# Reviewing minibinder mutations against a Fusarium AA1-like protein

The target is an AA1-like domain-containing protein from Fusarium, and the sequence used may represent just one of its domains.

Target sequence: MASRELLVVILNHTNEELNLELESPSLEHAHWLASSDSRPPQEILAGESGMLRCEPNHMGRGFEGSVTYRIVGFEMNNKVTFSWNIPYVGLNKYNCSYPADAFNVKVLGGRGNQAVVVFVFEPSLRSDTN

Starting binder, 80 residues: MTEEEKKKARIAFAVRQLEFRRGHLEKLIEKYKEYQRTGDLEVLVKFVNSPILAKNVDWLIERDKELIEGLEKEIEKLKQ

Here is the predicted structure of the unmutated complex.
Amino acid sequence: MASRELLVVILNHTNEELNLELESPSLEHAHWLASSDSRPPQEILAGESGMLRCEPNHMGRGFEGSVTYRIVGFEMNNKVTFSWNIPYVGLNKYNCSYPADAFNVKVLGGRGNQAVVVFVFEPSLRSDTN
Amino acid sequence: MTEEEKKKARIAFAVRQLEFRRGHLEKLIEKYKEYQRTGDLEVLVKFVNSPILAKNVDWLIERDKELIEGLEKEIEKLKQ
């Protein structure tokens, strides 16, 4: 009946533009939903957000994926990656990589079979960074 | 880069983020007030480009305030 589905919201809470990397996105054992707003956007402008939706290729299996954006205006250490691992059984897992000297990513939500996860890309607050 | 140059660059980065965030909060509050007056959630959806985030506008406002405070503290710390 209801299939496992993931909605990813990427909130660009910075003054930087994000451009999708040429070799991104990556999906394993999953596909994007058919709607036009289900694929990762090519750009996420400063202060805006992007969405993507994916579901497993096979109802009895987990899936995983990632999306990598280039942070415009930086020549080095200029990529942020948002990753998910949605197992058939067990807790959903999310992982991020980012230039920690300047930026941080918070992960909100993302539980359950109809999961909605919000990745919040923001400036690093050194006193609050863990 | 010298230590002084690194500090100035970090302050400049934080100031730009702070100024952007202050402007964003002001606009977000304007859109929230418009939503309150009209009942039209689409005003918020268009501004934040997400129905999920628009339905959580209170959180967005609070996060903008938190980020502003954090950036202000970071700048003060760097100037010491």

The site combined a strand surface, including the target's Val9, Leu11, Ser49, Leu108 and Glu122, with loops carrying His13, Asn15 and Leu125. The binder's first helix lay along the loop around Asn15 and reached Phe103. The end of its second helix met Ser49, and its third helix crossed the strands toward Leu125.

All structures and binding effects described here were computed, and none was measured.

## Trial 1: Phe13His

With Phe13His in the first helix, the binder was predicted to bind worse than the starting design. Phenylalanine had rested against the target's Phe74, Ala102 and Phe103. Histidine hydrogen-bonded to the Ala102 backbone but lost Phe74, and hydrogen bonds to the target's His13 also disappeared elsewhere. A smaller, polar ring probably suited this hydrophobic patch less well, and the starting design remained the running best.

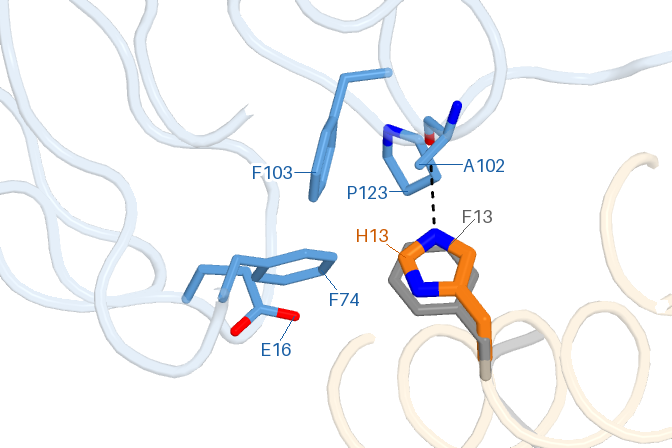
Phe13His near target Phe74, Ala102 and Phe103, with the old side chain gray, the new one orange and target residues blue. Only one of the repeated predictions is pictured each time, with dashes for its possible hydrogen bonds; some don't hold up in repeat predictions, and the text doesn't count them.

## Trial 2: Val48Leu

Val48Leu, at the end of the second helix, was predicted to bind better and became the running best. Both residues hydrogen-bonded through their backbone to the target's Ser49. Elsewhere, binder Ile52 gained target Val116 and binder Trp59 gained Val120, while contacts with Met51 and Arg126 lapsed. The benefit may have been indirect, through a change in how the helices sat.

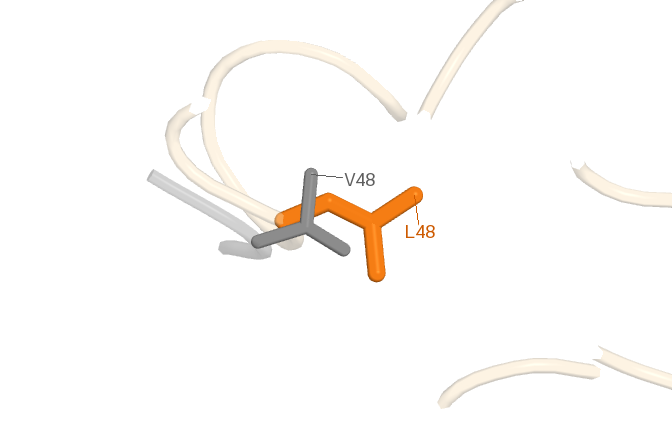
Close-up of Val48Leu, with no target residue near enough to draw.

## Trial 3: Phe13Tyr

The Phe13Tyr variant was predicted to bind far worse and was dropped. Tyrosine kept the target's Phe74 and formed a hydrogen bond to Glu16, but it left Ala102 and Phe103. The binder's Gln17 also lost its own bond to Glu16. The added hydroxyl may have drawn the ring away from its hydrophobic seat.

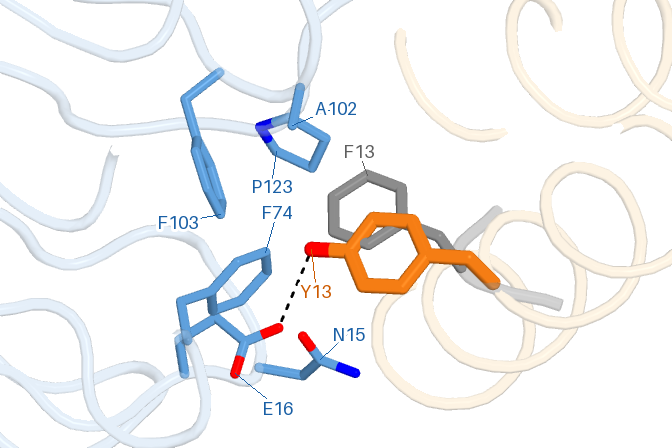
Phe13Tyr with target Glu16, Phe74, Ala102 and Phe103.

## Trial 4: Asn49Gly

Asn49Gly, in the loop between the second and third helices, was predicted to bind better and was carried forward with Leu48. Asparagine and glycine each only grazed the target's Ser49, and the new contact lay elsewhere, between binder Arg10 and target Arg126. Glycine can adopt backbone angles that other residues find costly, so it may have eased the turn, although the contacts did not establish this.

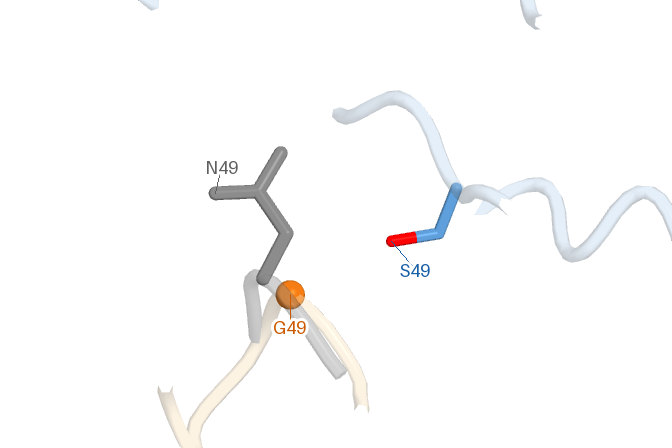
Asn49Gly beside target Ser49.

## Trial 5: Phe13Pro/His24Gln/Gly70Tyr

Phe13Pro/His24Gln/Gly70Tyr was predicted to bind far worse, could not be placed reliably on the target, and was discarded. Phe13 had contacted the target's Phe74, Ala102, Phe103 and Pro123, whereas His24 and Gly70 only skirted target His13 and Leu125, respectively. Proline removes the aromatic ring and tends to break helices, making it a plausible cause, but it was not tested alone.

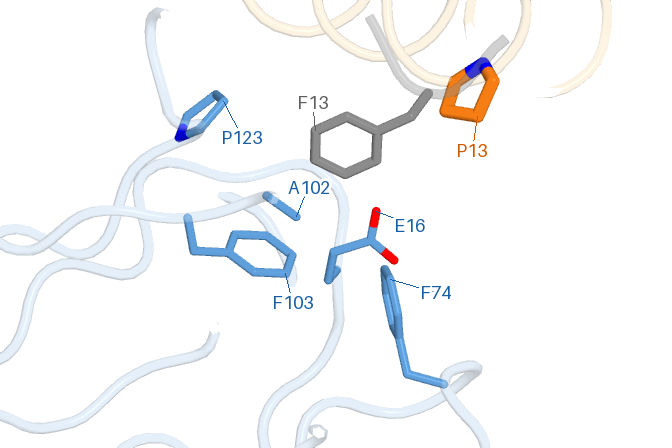
Phe13Pro, overlaid on the earlier pose, near target Phe74, Ala102 and Phe103.

## Trial 6: Leu67Phe

On its own, Leu67Phe in the third helix was predicted to bind far worse, so the running best kept leucine. Leucine had touched the target's Glu122 and Leu125. Phenylalanine retained both and added Pro123. These contacts did not explain the decline, though the rigid ring may have fitted awkwardly among its neighbors in this design.

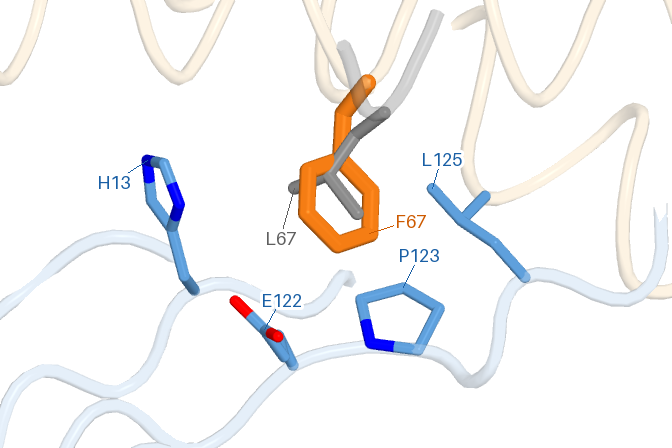
Leu67Phe among target His13, Glu122, Pro123 and Leu125.

## Trial 7: Phe20Ile/Arg63Gln/Leu71Phe

The Phe20Ile/Arg63Gln/Leu71Phe combination was predicted to bind far worse and was set aside, with its placement uncertain. Phe20 had covered the target's Thr14, Asn15, Ala46 and Gly47, Arg63 had formed a salt bridge with Glu122, and Leu71 had leaned against Leu125. The mutations removed a broad ring, neutralized a paired charge and added bulk all at once, so their effects could not be separated.

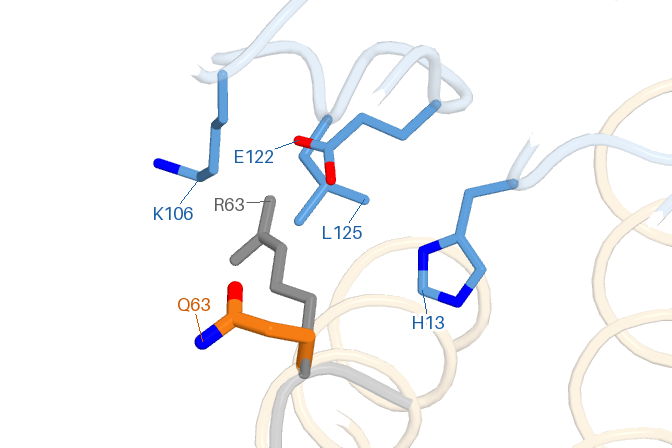
Arg63Gln, overlaid on the earlier pose, with target His13, Lys106 and Glu122.

## Trial 8: Arg63Tyr

Arg63Tyr, in the third helix, was also predicted to bind far worse and was not kept. Arginine had paired with the target's Glu122 despite lying near the positive Lys106. Tyrosine hydrogen-bonded to Glu122 and touched His13, Lys106 and Val120, while binder Trp59 lost Lys106 and Val120. The salt bridge was probably worth more than relief from the like charge, and the ring may also have crowded Trp59.

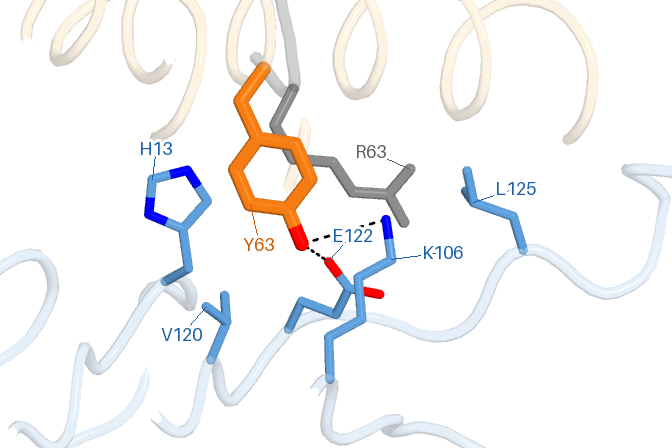
Arg63Tyr with target His13, Lys106, Val120 and Glu122.

## Trial 9: Leu53Ile

With Leu53Ile, early in the third helix, the design was predicted to bind about as well as the running best, which stayed in place. Both side chains lay against the target's Val9 and Leu11. Nearby backbone hydrogen bonds to target Ser49 appeared, while binder Trp59 lost Lys106. This nonpolar strand surface seemed to accept either branching pattern at the same size.

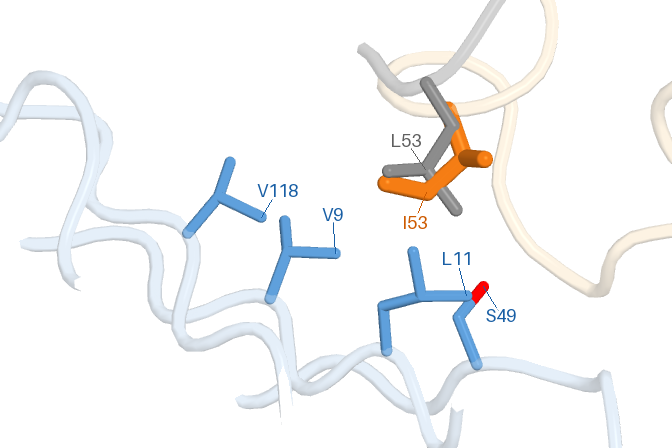
Leu53Ile over target Val9 and Leu11.

## Trial 10: Trp59Phe

The third-helix mutation Trp59Phe was predicted to bind worse and was left behind. Tryptophan had spanned the target's Lys106, Leu108 and Val120, while phenylalanine reached only Leu108. The larger indole ring probably mattered because it covered more of the sheet.

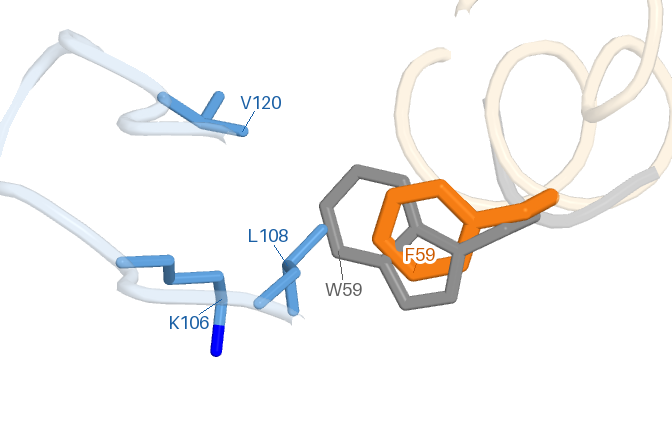
Trp59Phe against target Lys106, Leu108 and Val120.

## Trial 11: Ala14Leu/Arg21Leu/Lys77Glu

Ala14Leu/Arg21Leu/Lys77Glu was predicted to bind about the same and was not adopted. Binder position 14 made no lasting target contact with either residue. Leu21 stayed against the target's His13 but gave up arginine's hydrogen bonds to it. Position 77 shifted from brushing target Asp128 to brushing Ser127. The hydrogen bonds from Arg21 appeared dispensable here, although gains and losses among the mutations could have canceled.

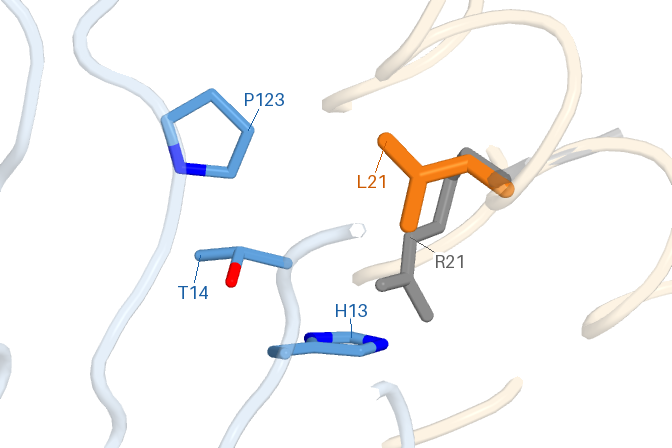
Arg21Leu with target His13, Thr14 and Pro123.

## Trial 12: Phe20Leu/Leu53His/Lys77Asn

Together, Phe20Leu/Leu53His/Lys77Asn were predicted to bind far worse, gave no dependable binding arrangement, and were dropped. Phe20 had covered the target's Thr14, Asn15, Ala46 and Gly47, Leu53 had sat on Val9 and Leu11, and Lys77 had been peripheral. Shrinking the first side chain or making the second polar could each have hurt, but none of these mutations was isolated.

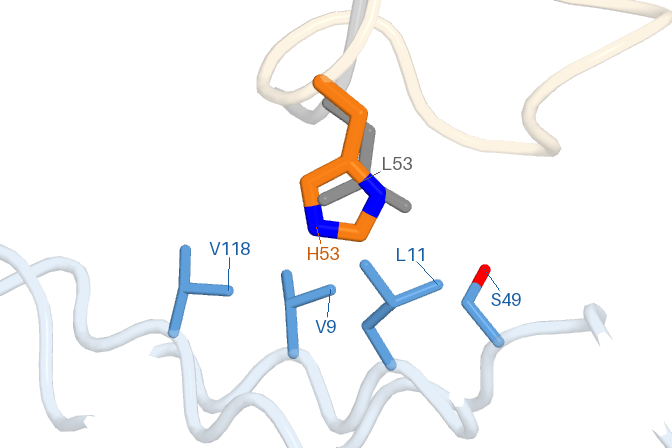
Leu53His, overlaid on the earlier pose, near target Val9 and Leu11.

## Trial 13: Asp64Leu

The single mutation Asp64Leu was predicted to bind far worse and was discarded. Aspartate had hydrogen-bonded from the third helix to the target's His13, which leucine's side chain cannot do. The variant had no trustworthy position on the target, suggesting that this polar link helped to locate the binder.

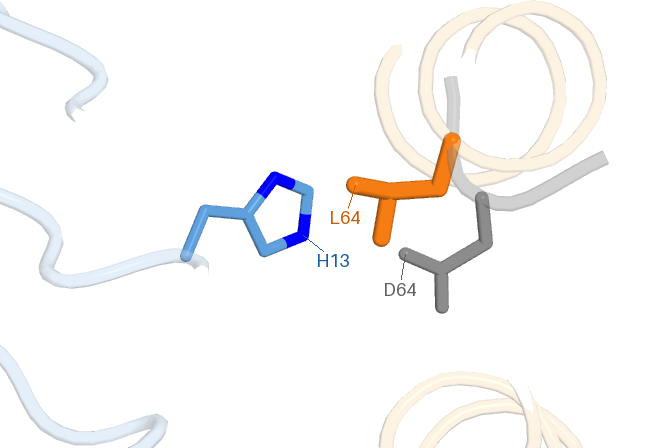
Asp64Leu, overlaid on the earlier pose, beside target His13.

## Trial 14: Leu53Trp

The binder carrying Leu53Trp was predicted to bind far worse, and leucine stayed. Tryptophan kept the target's Val9 and Leu11, reached Val118 and Val120, and hydrogen-bonded to Ser49. However, binder Ile52 lost Val9 and Val116, and Trp59 lost Lys106. Given the tolerance for isoleucine, the likely problem was excess bulk that displaced neighboring side chains.

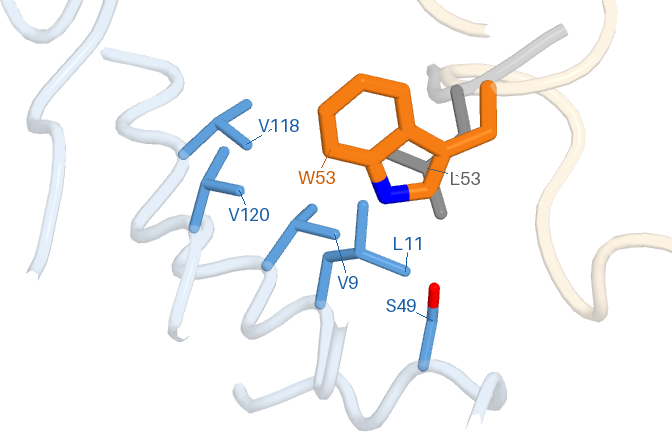
Leu53Trp with target Val9, Leu11, Ser49, Val118 and Val120.

## Trial 15: Arg16Ser/Arg21Leu/Leu67Phe

Arg16Ser/Arg21Leu/Leu67Phe was predicted to bind better, and all three mutations entered the running best. In the first helix, Ser16 hydrogen-bonded to the target's Asn15, which arginine had hardly touched. Leu21 traded arginine's hydrogen bonds to target His13 for nonpolar contact with His13 and Pro123. Phe67 added those same target residues to leucine's Glu122 and Leu125. Binder His24 also engaged target Gly47, while Trp59 lost Lys106 and Val120.

Phe67 had fared poorly alone, and Leu21 had belonged to a neutral combination. Replacing Arg21 may have made room for the ring, letting both residues settle around the target's His13 and Pro123. Ser16 was never tested separately, so the credit belonged to the set.

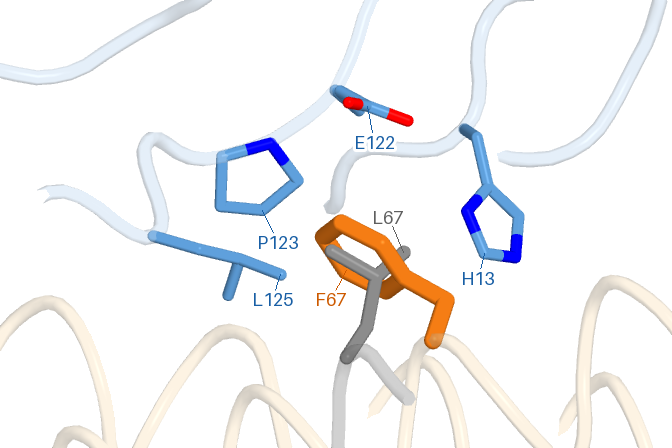
Leu67Phe with target His13, Glu122, Pro123 and Leu125.

## Trial 16: Phe13Met

Phe13Met was predicted to bind far worse than the new running best and was not retained. Methionine kept phenylalanine's contacts with the target's Ala102 and Phe103 and added Phe74, so lost contacts offered no explanation. Taken with histidine and tyrosine, the result suggested that the patch preferred a rigid, wholly nonpolar ring.

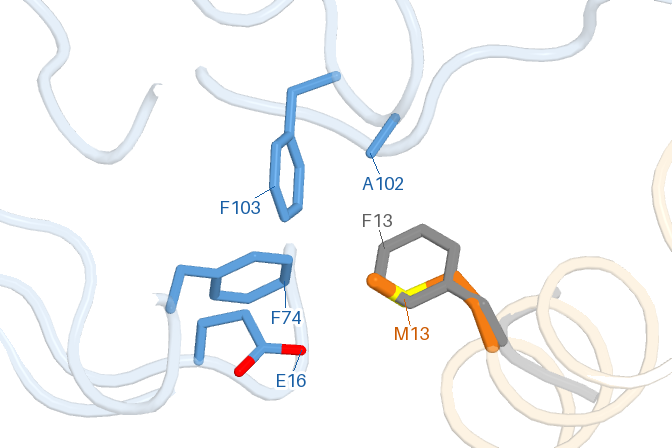
Phe13Met near target Phe74, Ala102 and Phe103.

## Trial 17: Phe47Tyr/Asp64Glu/Phe67Tyr

Though chemically conservative, Phe47Tyr/Asp64Glu/Phe67Tyr was predicted to bind far worse and was set aside. Position 47, in the second helix, lost a faint contact with the target's Glu48. Glu64 preserved the hydrogen bond to target His13, while Tyr67 left His13 and hydrogen-bonded to the Pro123 backbone. Extra length at 64 or the hydroxyl at 67 may have disturbed a close fit, but no single mutation could be blamed.

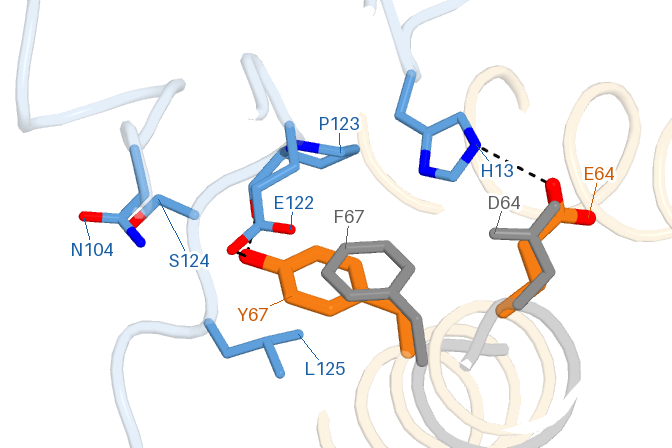
Phe67Tyr and Asp64Glu around target His13, Glu122, Pro123 and Leu125.

## Trial 18: Leu21Ala

Trimmed by Leu21Ala, the binder was predicted to bind far worse, so leucine remained. Leucine had touched the target's His13 and Pro123, whereas alanine held no consistent target contact. Arginine and leucine could both reach His13, which suggested that this position needed enough side chain to fill the gap.

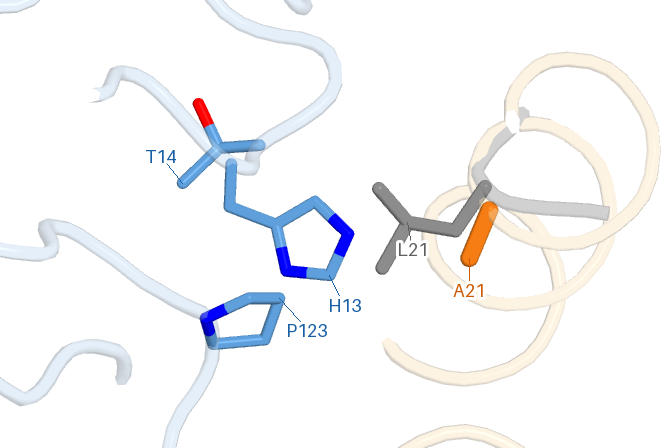
Leu21Ala with target His13, Thr14 and Pro123.

## Trial 19: Lys77Glu

Lys77Glu, near the end of the third helix, was predicted to bind far worse and was dropped. Lysine had rested against the target's Ser127, while glutamate made no stable contact. Binder Leu21 also lost target Pro123, and Asp64 and Phe67 lost close packing with His13. Repulsion from target Asp128 was possible, but the same mutation had appeared in the neutral combination of trial 11, so its cost probably depended on the rest of the design.

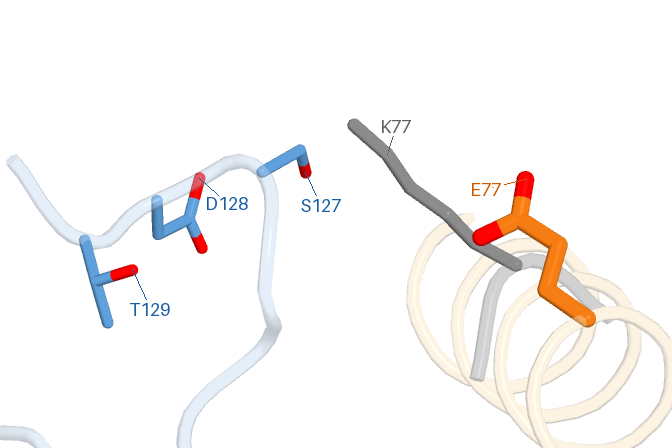
Lys77Glu near target Ser127, Asp128 and Thr129.

## The final design

The overall best came from trial 15 and carried Arg16Ser/Arg21Leu/Val48Leu/Asn49Gly/Leu67Phe. It was predicted to bind far better than the starting design, with a confidently modelled interface.

Final sequence: MTEEEKKKARIAFAVSQLEFLRGHLEKLIEKYKEYQRTGDLEVLVKFLGSPILAKNVDWLIERDKEFIEGLEKEIEKLKQ

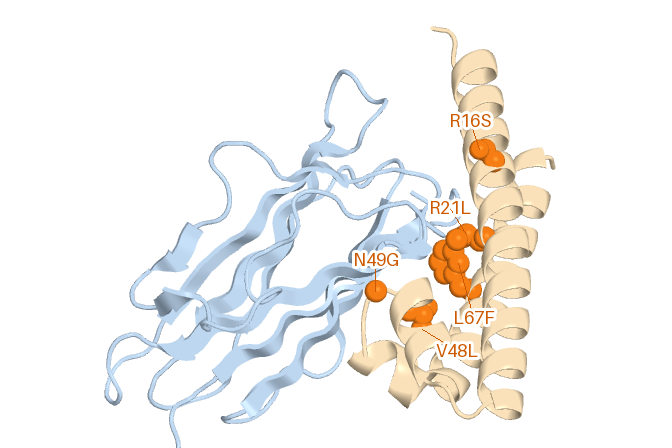
The final complex, with the target pale blue, the binder pale orange and side chains that differ from the start as orange spheres.

## What this target wants from a binder

The predictions favored closely fitted nonpolar side chains. The binder's Phe13 suited the target's Ala102 and Phe103 better than histidine, tyrosine or methionine did. On the strands, position 53 called for leucine or isoleucine against target Val9 and Leu11, beside binder Ile52, and position 59 for tryptophan over target Leu108. Phe20 covered the target's Asn15 and Gly47 region, although it was only ever replaced in combinations. Leu48 and Gly49 were favored where the binder's backbone met target Ser49.

Around the target's His13, Glu122 and Pro123, the predictions favored Asp64 as a hydrogen-bond partner, Arg63 for a salt bridge, and Leu21 with Phe67 for packing. That pair was best carried over together with Ser16, since Phe67 alone was predicted to weaken binding. In that setting, lysine was preferred to glutamate at 77.

The changes to avoid were excess bulk at 53, smaller side chains at 21 or 59, and loss of the charged residues at 63 or 64. Extra contacts were an unreliable guide, as several variants touched more of the target yet were predicted to bind far worse.